Target, the CRISPR-associated exonuclease Cas4 from the Vibrio harveyi group: MEYSDDLIPISHIRQYLFCPRVPWFKHVMQFEPPEQGWVAQGKRWHETHKSNHKRRFCNYLSPPTERTLNAYVVSTRLNIHGYIDELVTNGQQSVVIEYKVDSGKPTLAQKLQLIAYVVALEESTNKEVVAAILLKGKATKQYKVTVNDKLKHTLLEVLYALRKTIASHRMPNSSASLAQCEQCEYLRYCNDR

Starting design, a 63-residue minibinder: NKELMNKFFKAFMDGDLEEAAEIVLKLEKDGDPEEAEFAKHIMLFFLKKNGDKEYDKLIKKLE

The predicted pose of the binder on its target:
């Protein structure tokens, strides 16, 4: 599996909305800190729930369908790429599914990450995405995210700002609250907090 | 004007690059300057990164 140094991981869209310094450290400083325990726990939960799913979404698509876990997508138009947690397809249509550890209604960051997957998938496959789903929390509560023009426009705004941040050698201002900084993997490397 | 920006996004993602460029120019003339800058940046980045000489005319039109 190959990444272009020029491609922006779709996860960095969500990270930008958390704090612009996160993707700046990753792209400009090329620095990944040691993985913290709560990050590893979220990854283990994530993989466990993906592996336990069976035909949950067959009602959205006419059979025969194919299920792919960790499906790679790329958008050359937007210069982004990533891995969809679960992709269900038939000949003409797709369902995109993402799993999140937290409970509660989808955040803007989670919605934009999902929209980016949808846009990239439709660009690369020409298949219509008929449902974009977040499964959240221990109960895997289902939220269907509406793919609309407002979210697509917001995605473009965020991508523009993210690219400007990555192109700058100057560390950006933080947008994170103190509570967010306490959960940030870069806390001990970001000295003005 | 959100309608014009939505038309740009659709044209650009569908690969209708000539139409997308015309919409960028219309955004610059009649639309929100910040939206025009977003669209122009994204389009020029794509054209310069993925175009050999094929996109030179279109790049010049936008610059």
């Amino acid at each position: 599996m190959e990444y272009s140094d020029d491609l922006i991981p779709i996860s960095h869209i969500r990270q930008y909305l958390f704090c612009p310094r996160v993707p700046w450290f990753k792209h400009v400083m090329q620095f990944e800190p040691p993985e913290q325990g709560w990050v590893a726990q979220g990854k283990r939960w994530h993989e466990t729930h993906k592996s336990n799913h069976k035909r949950r979404f067959c009602n959205y698509l006419s059979p025969p369908t194919e299920r792919t876990l960790n499906a790679y997508v790329v958008s050359t138009r937007l210069n982004i790429h990533g891995y969809i947690d679960e992709l269900v397809t038939n000949g003409q249509q797709s369902v995109v599914i993402e799993y999140k550890v937290d409970s509660g209604k989808p955040t803007l960051a989670q919605k934009l990450q999902l929209i980016a997957y949808v846009v990239a998938l439709e660009e690369s496959t020409n298949k219509e995405v008929v449902a974009a789903i977040l499964l959240k929390g221990k109960a895997t509560k289902q939220y269907k995210v509406t793919v609309n023009d407002k979210l697509k426009h917001t995605l473009l705004e965020v991508l523009y700002a993210l690219r400007k941040t990555i192109a700058s050698h100057r560390m950006p201002n933080s947008s994170a609250s103190l509570a967010q900084c306490e959960q940030c993997e870069y806390l001990r490397y970001c000295n003005d907090r | 004007n959100k309608e014009l920006m939505n038309k740009f996004f659709k044209a650009f993602m569908d690969g209708d690059l000539e139409e997308a460029a015309e919409i960028v120019l219309k955004l610059e003339k009649d639309g929100d300057p910040e939206e025009a800058e977003f669209a122009k940046h994204i389009m020029l980045f794509f054209l310069k990164k993925n175009g050999d000489k094929e996109y030179d005319k279109l790049i010049k039109k936008l610059e």

The site combines a helical face of the target, running from D149 to K164, with V119, E123, the segment from S75 to N79 and a loop near the N-terminus. The binder meets it with helices 1 and 3. All structures and binding effects described here are computed, and none has been measured. Each mutant is made from, and compared with, the best design so far, called the reference.

## Mutant 1: F9Y

Binder F9, in helix 1, packs against target V119, K152 and L156. With tyrosine here, the mutant comes out far behind in the prediction. It cannot be placed reliably on the target, perhaps because the added hydroxyl suits these largely nonpolar surroundings poorly.

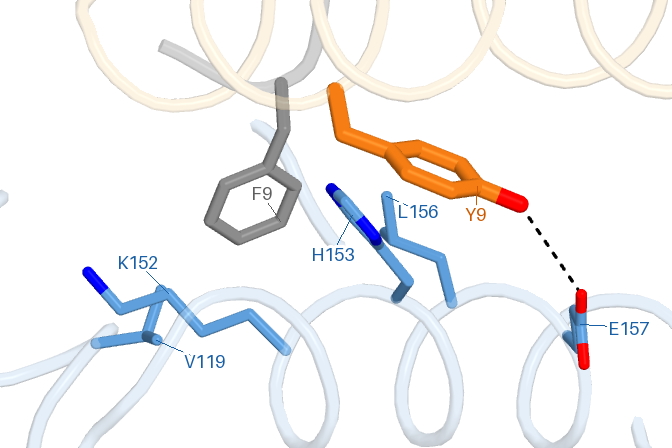
F9Y near target V119, K152 and L156, with the old side chain in gray, the new one in orange and target residues in blue. In every panel, a dashed line is a polar contact in that particular model; the text counts only contacts that most of the models share.

## Mutant 2: N6T

Binder N6, also in helix 1, lies against target D149 and hydrogen-bonds to it. Predicted binding is greatly reduced by the mutation. No dependable binding mode emerges; the shorter threonine may be unable to keep that bond.

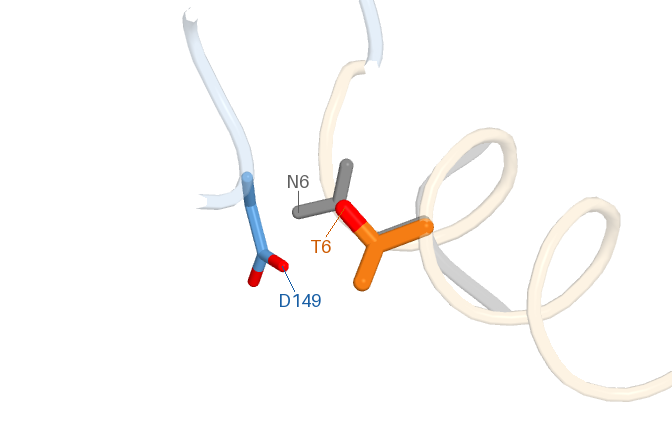
N6T, laid onto the reference pose, beside target D149.

## Mutant 3: H41F

In helix 3, binder H41 rests on target Y160 and R163. Phenylalanine improves predicted binding, and the mutant becomes the reference. F41 keeps both partners and reaches K164, so a larger, nonpolar ring probably better covers the tyrosine and the aliphatic stems of the basic residues. Elsewhere, target H153 loses contact with binder E35 and gains a hydrogen bond from binder N6.

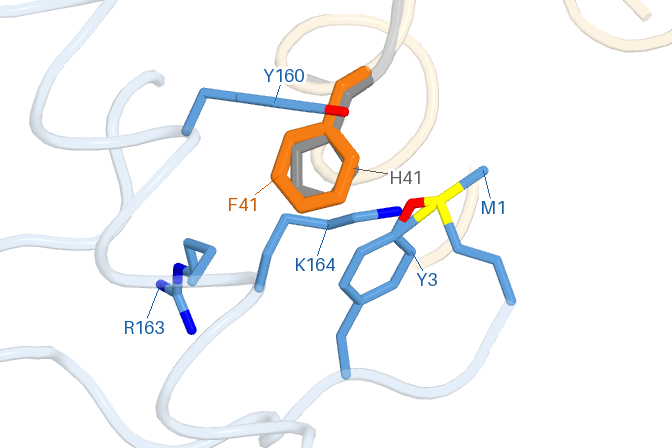
H41F with target Y3, Y160, R163 and K164.

## Mutant 4: K2D

Binder K2 contacts target H153 from the start of helix 1. The aspartate mutant comes out ahead in the prediction and is carried forward. D2 only grazes H153, so contacts do not explain the gain. One possibility is that a negative charge stabilizes the helix N-terminus.

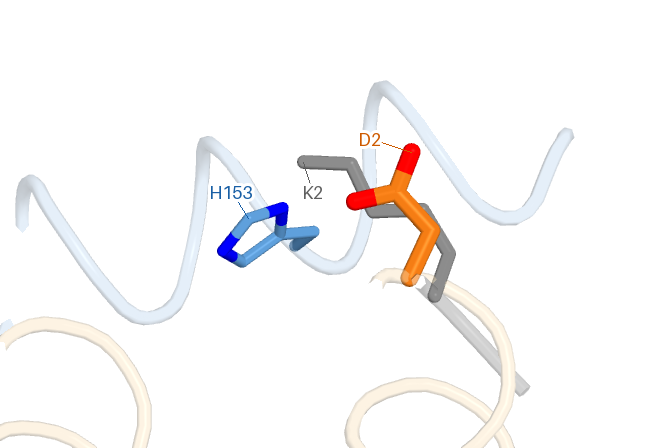
K2D beside target H153.

## Mutant 5: F9Y

F9Y returns on the K2D/H41F reference, where binder F9 still touches target V119, K152 and L156. Predicted binding is again sharply reduced. Y9 retains K152 and L156 but loses V119, and binder F41 loses target K164. The hydroxyl may keep the ring from seating fully.

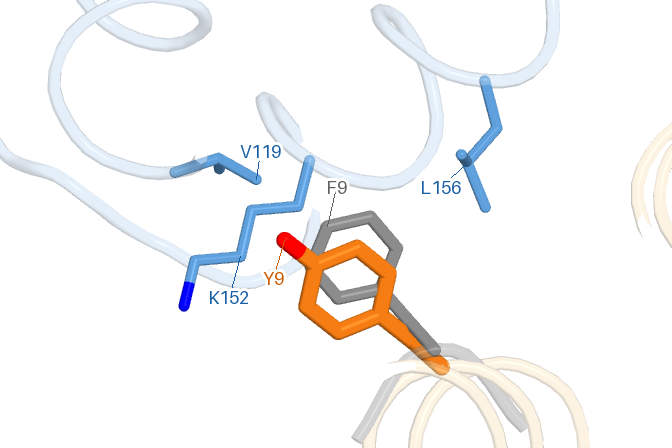
F9Y among target V119, K152 and L156.

## Mutant 6: N6D

Binder N6 packs on target D149 and forms a hydrogen bond with it. Aspartate leaves predicted binding essentially unchanged and is not retained. D6 hydrogen-bonds to target H153 but sits close to the like charge of D149, and these effects may cancel.

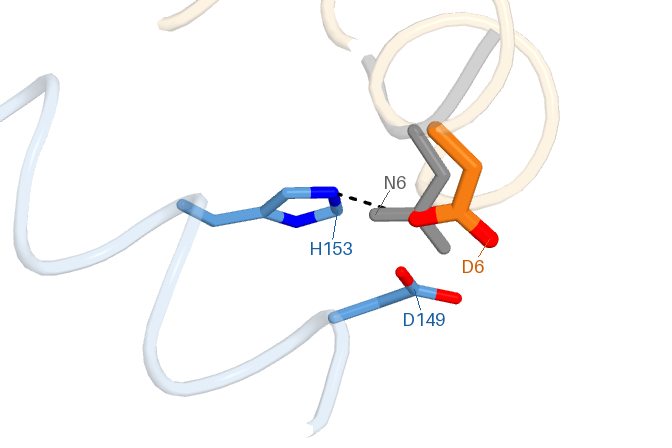
N6D with target D149 and H153.

## Mutant 7: N6T

Threonine now replaces binder N6, the hydrogen-bonding partner of target D149, in the K2D/H41F background. Predicted binding is improved, giving a new reference. T6 packs on D149 and hydrogen-bonds to target H153 through both side chain and backbone, plausibly engaging the histidine without the repulsion of aspartate. The contrast with mutant 2 suggests a dependence on H41F, K2D or both, although the contacts do not show why.

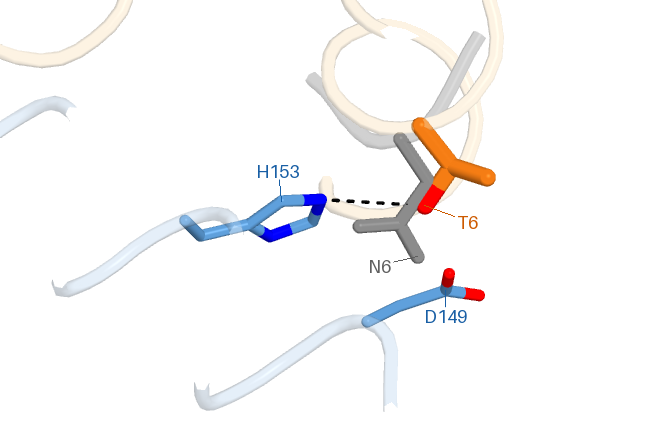
N6T with target D149 and H153.

## Mutant 8: M5Y

Binder M5 lies across target H153 and L156. The tyrosine mutant falls far behind in the prediction. Y5 touches the same residues, but binder T6 loses its backbone bond to H153 and binder F8 loses contact with L156. The rigid ring probably shifts helix 1 where flexible methionine fits.

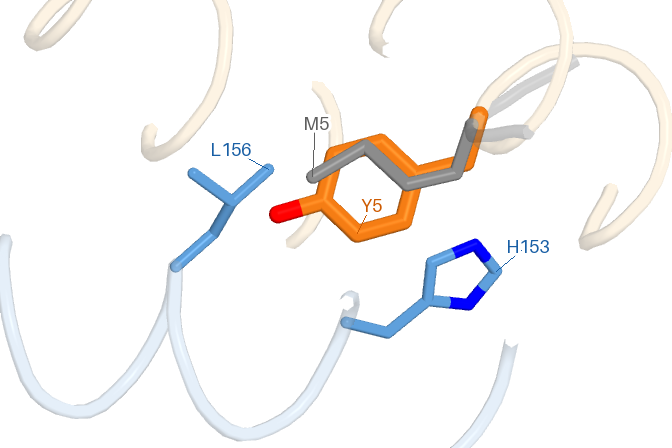
M5Y against target H153 and L156.

## Mutant 9: M13Y

Further along helix 1, binder M13 nestles against target R77, L78 and E123. Tyrosine causes a large reduction in predicted binding. The position of the binder becomes uncertain, possibly because this space is too narrow for a ring.

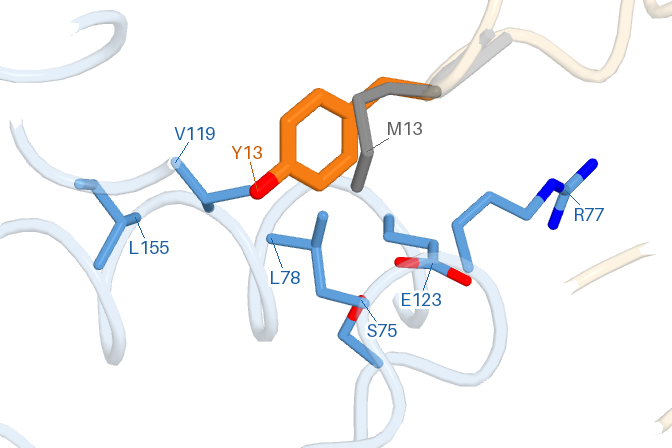
M13Y, laid onto the reference pose, near target R77, L78, V119 and E123.

## Mutant 10: F46L

Binder F46, in helix 3, covers target loop residues T76 and R77. With leucine, predicted binding is much reduced. No well-defined complex is obtained, suggesting that the loop needs the broad, flat face of the ring.

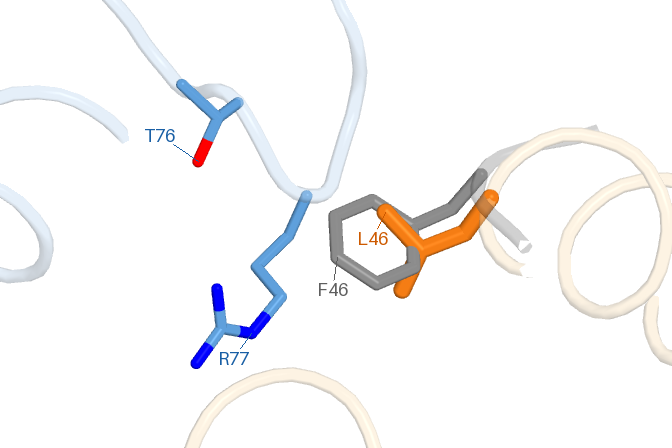
F46L beside target T76 and R77.

## Mutant 11: F9Y

The K2D/N6T/H41F reference receives F9Y, at the binder position that contacts target V119, K152 and L156. Once more the mutant comes out far behind in the prediction, with no trustworthy placement. The same result in three backgrounds points to a local intolerance of the hydroxyl.

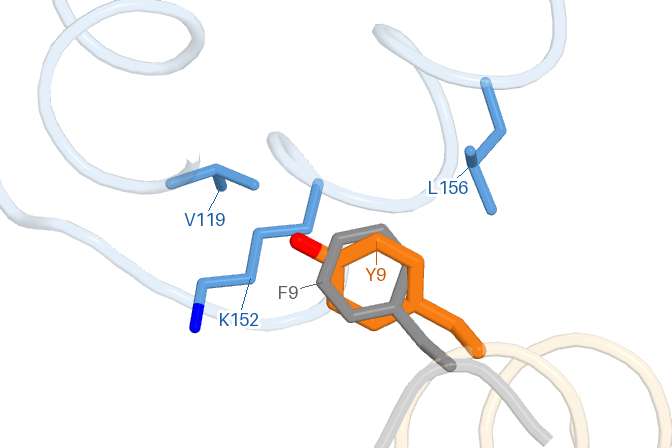
F9Y with target V119, K152 and L156.

## Mutant 12: F38I

Binder F38, in helix 3, packs against target E157 and Y160. Isoleucine comes out ahead in the prediction and joins the reference. I38 keeps these contacts and adds target L156, so the compact, branched side chain appears to fit the helical face more closely.

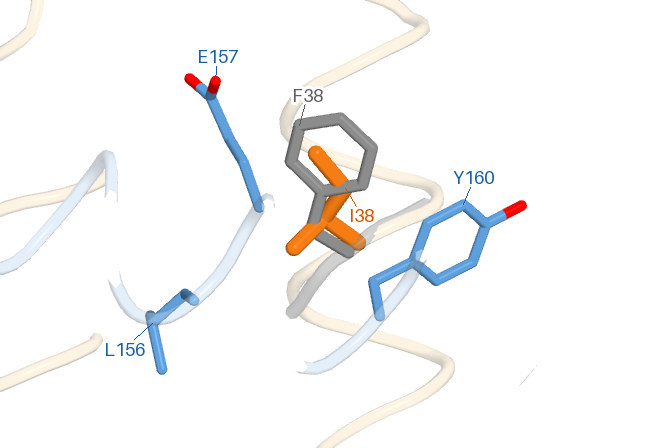
F38I against target L156, E157 and Y160.

## Mutant 13: K49L

Binder K49 lies along target D5 and N79, hydrogen-bonding to the backbone of D5 and to N79. Predicted binding drops steeply with leucine. The modelled complex is unreliable, probably because a leucine side chain cannot make either bond to anchor this end of helix 3.

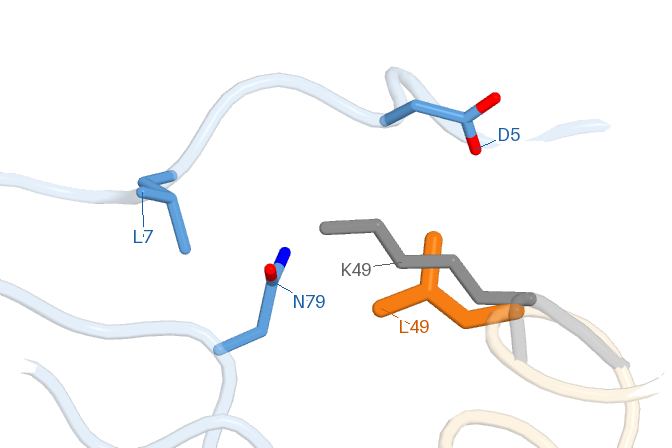
K49L, laid onto the reference pose, near target D5, L7 and N79.

## Mutant 14: N50E

Binder N50 only brushes target T76. The glutamate mutant is about level with the reference in the prediction and is set aside. E50 makes no persistent contact with the target, consistent with a peripheral position.

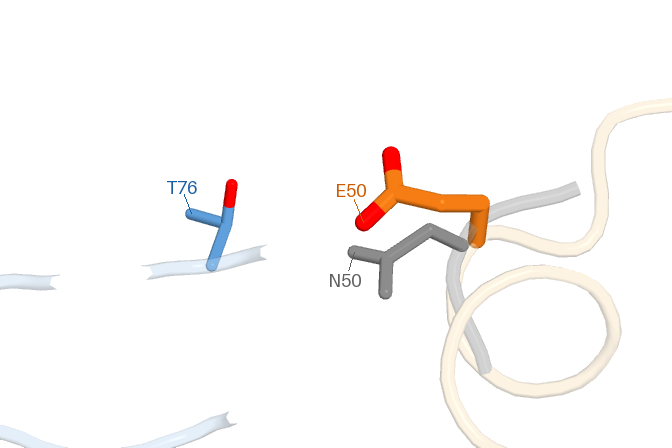
N50E near target T76.

## Mutant 15: M13Y

M13Y is repeated with F38I in place, again replacing the binder methionine that touches target R77, L78 and E123. Predicted binding remains far below that of the reference. The binder again finds no settled position, supporting the idea that tyrosine is too bulky here.

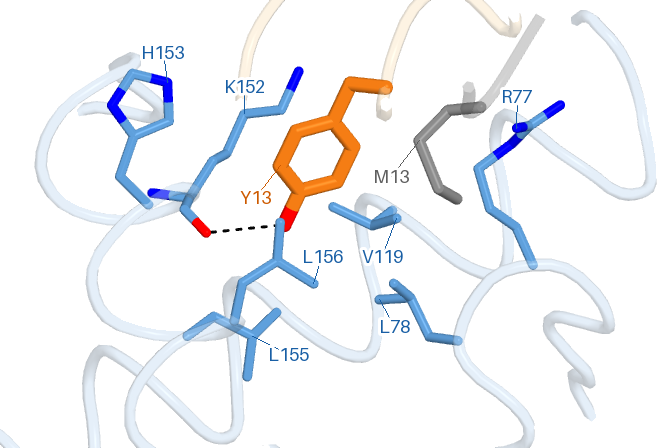
M13Y near target R77, L78, V119 and L155.

## Mutant 16: I38K

Binder I38 contacts target L156, E157 and Y160. Lysine comes out behind in the prediction, so isoleucine stays. K38 forms a salt bridge with E157 and still packs on Y160, but loses L156. Of the residues tried here, only isoleucine reaches L156, and that nonpolar contact seems to be worth more than the charge pair.

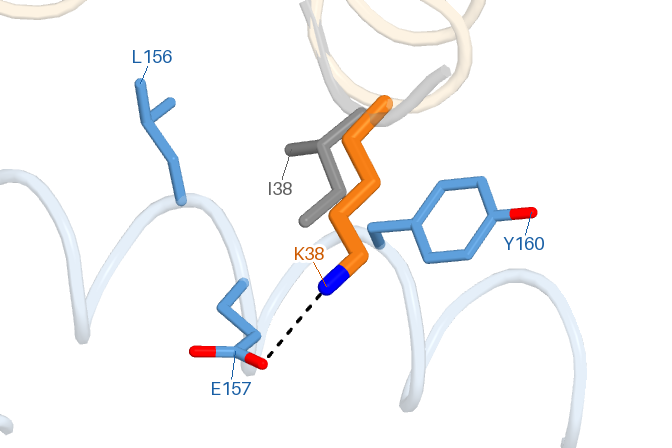
I38K with target L156, E157 and Y160.

## Mutant 17: F45L

Binder F45 sits against target N79 and R163. Predicted binding is practically unchanged with leucine, and the reference stands. L45 keeps both contacts and adds target Y3, so an aliphatic side chain apparently suffices here, unlike at neighboring position 46.

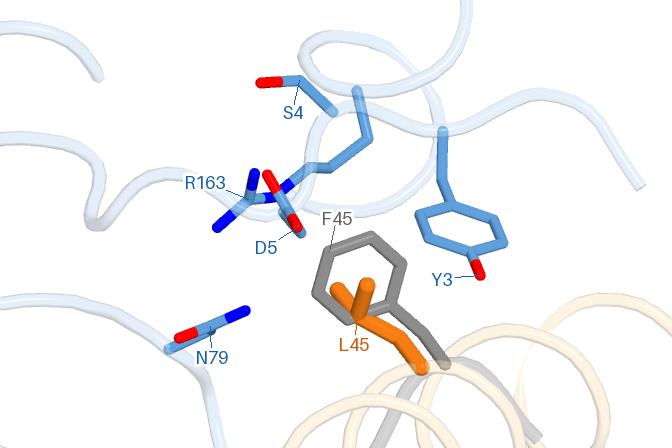
F45L with target Y3, N79 and R163.

## Mutant 18: F12Y

Binder F12 packs on target R77 and hydrogen-bonds to it through the binder backbone. Tyrosine makes no appreciable difference to predicted binding and is not kept. Y12 preserves these interactions and adds a hydrogen bond to the R77 backbone, which may only repay the cost of removing water from the hydroxyl.

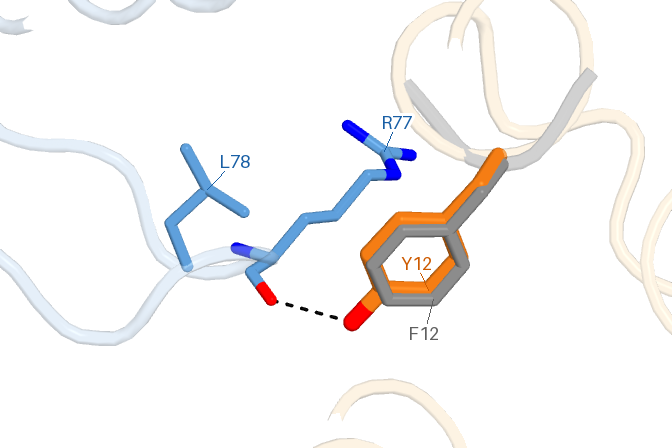
F12Y beside target R77 and L78.

## Final design and target preferences

The best design overall is mutant 12, K2D/N6T/F38I/H41F, which has a confidently modelled interface and comes out far ahead of the start in the prediction.

Final sequence: NDELMTKFFKAFMDGDLEEAAEIVLKLEKDGDPEEAEIAKFIMLFFLKKNGDKEYDKLIKKLE

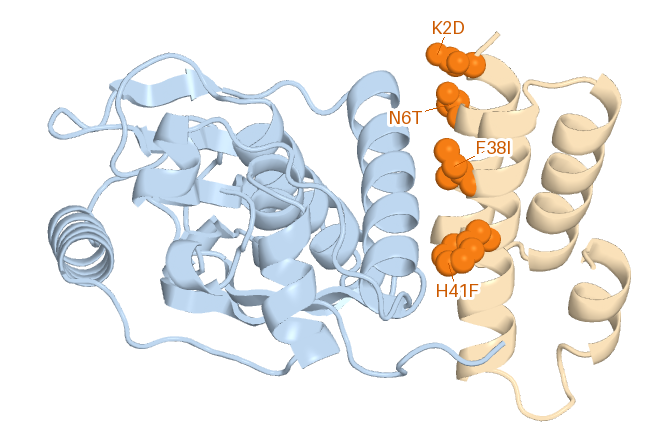
The final complex, with the target in pale blue, the binder in pale orange and the side chains that differ from the start as orange spheres.

The predictions favor closely fitted nonpolar side chains with selected polar anchors. On binder helix 1, they favor F9 against target V119, K152 and L156, flexible M5 against H153, and M13 against R77, L78 and E123. Tyrosine is best avoided at all three positions, although it is tolerated at position 12. Small, neutral T6 suits target D149 and H153 once D2 and F41 are present, and aspartate is preferred to lysine at position 2.

On binder helix 3, the predictions favor branched, nonpolar I38 against target L156 and Y160, and aromatic F41 against Y160, R163 and K164. Aromatic F46 covers the target's T76 and R77, while K49 supplies hydrogen bonds to D5 and N79. Position 45 accepts phenylalanine or leucine, and position 50 asparagine or glutamate. The predictions disfavor leucine at 46 or 49, and giving up nonpolar packing at 38 for a salt bridge.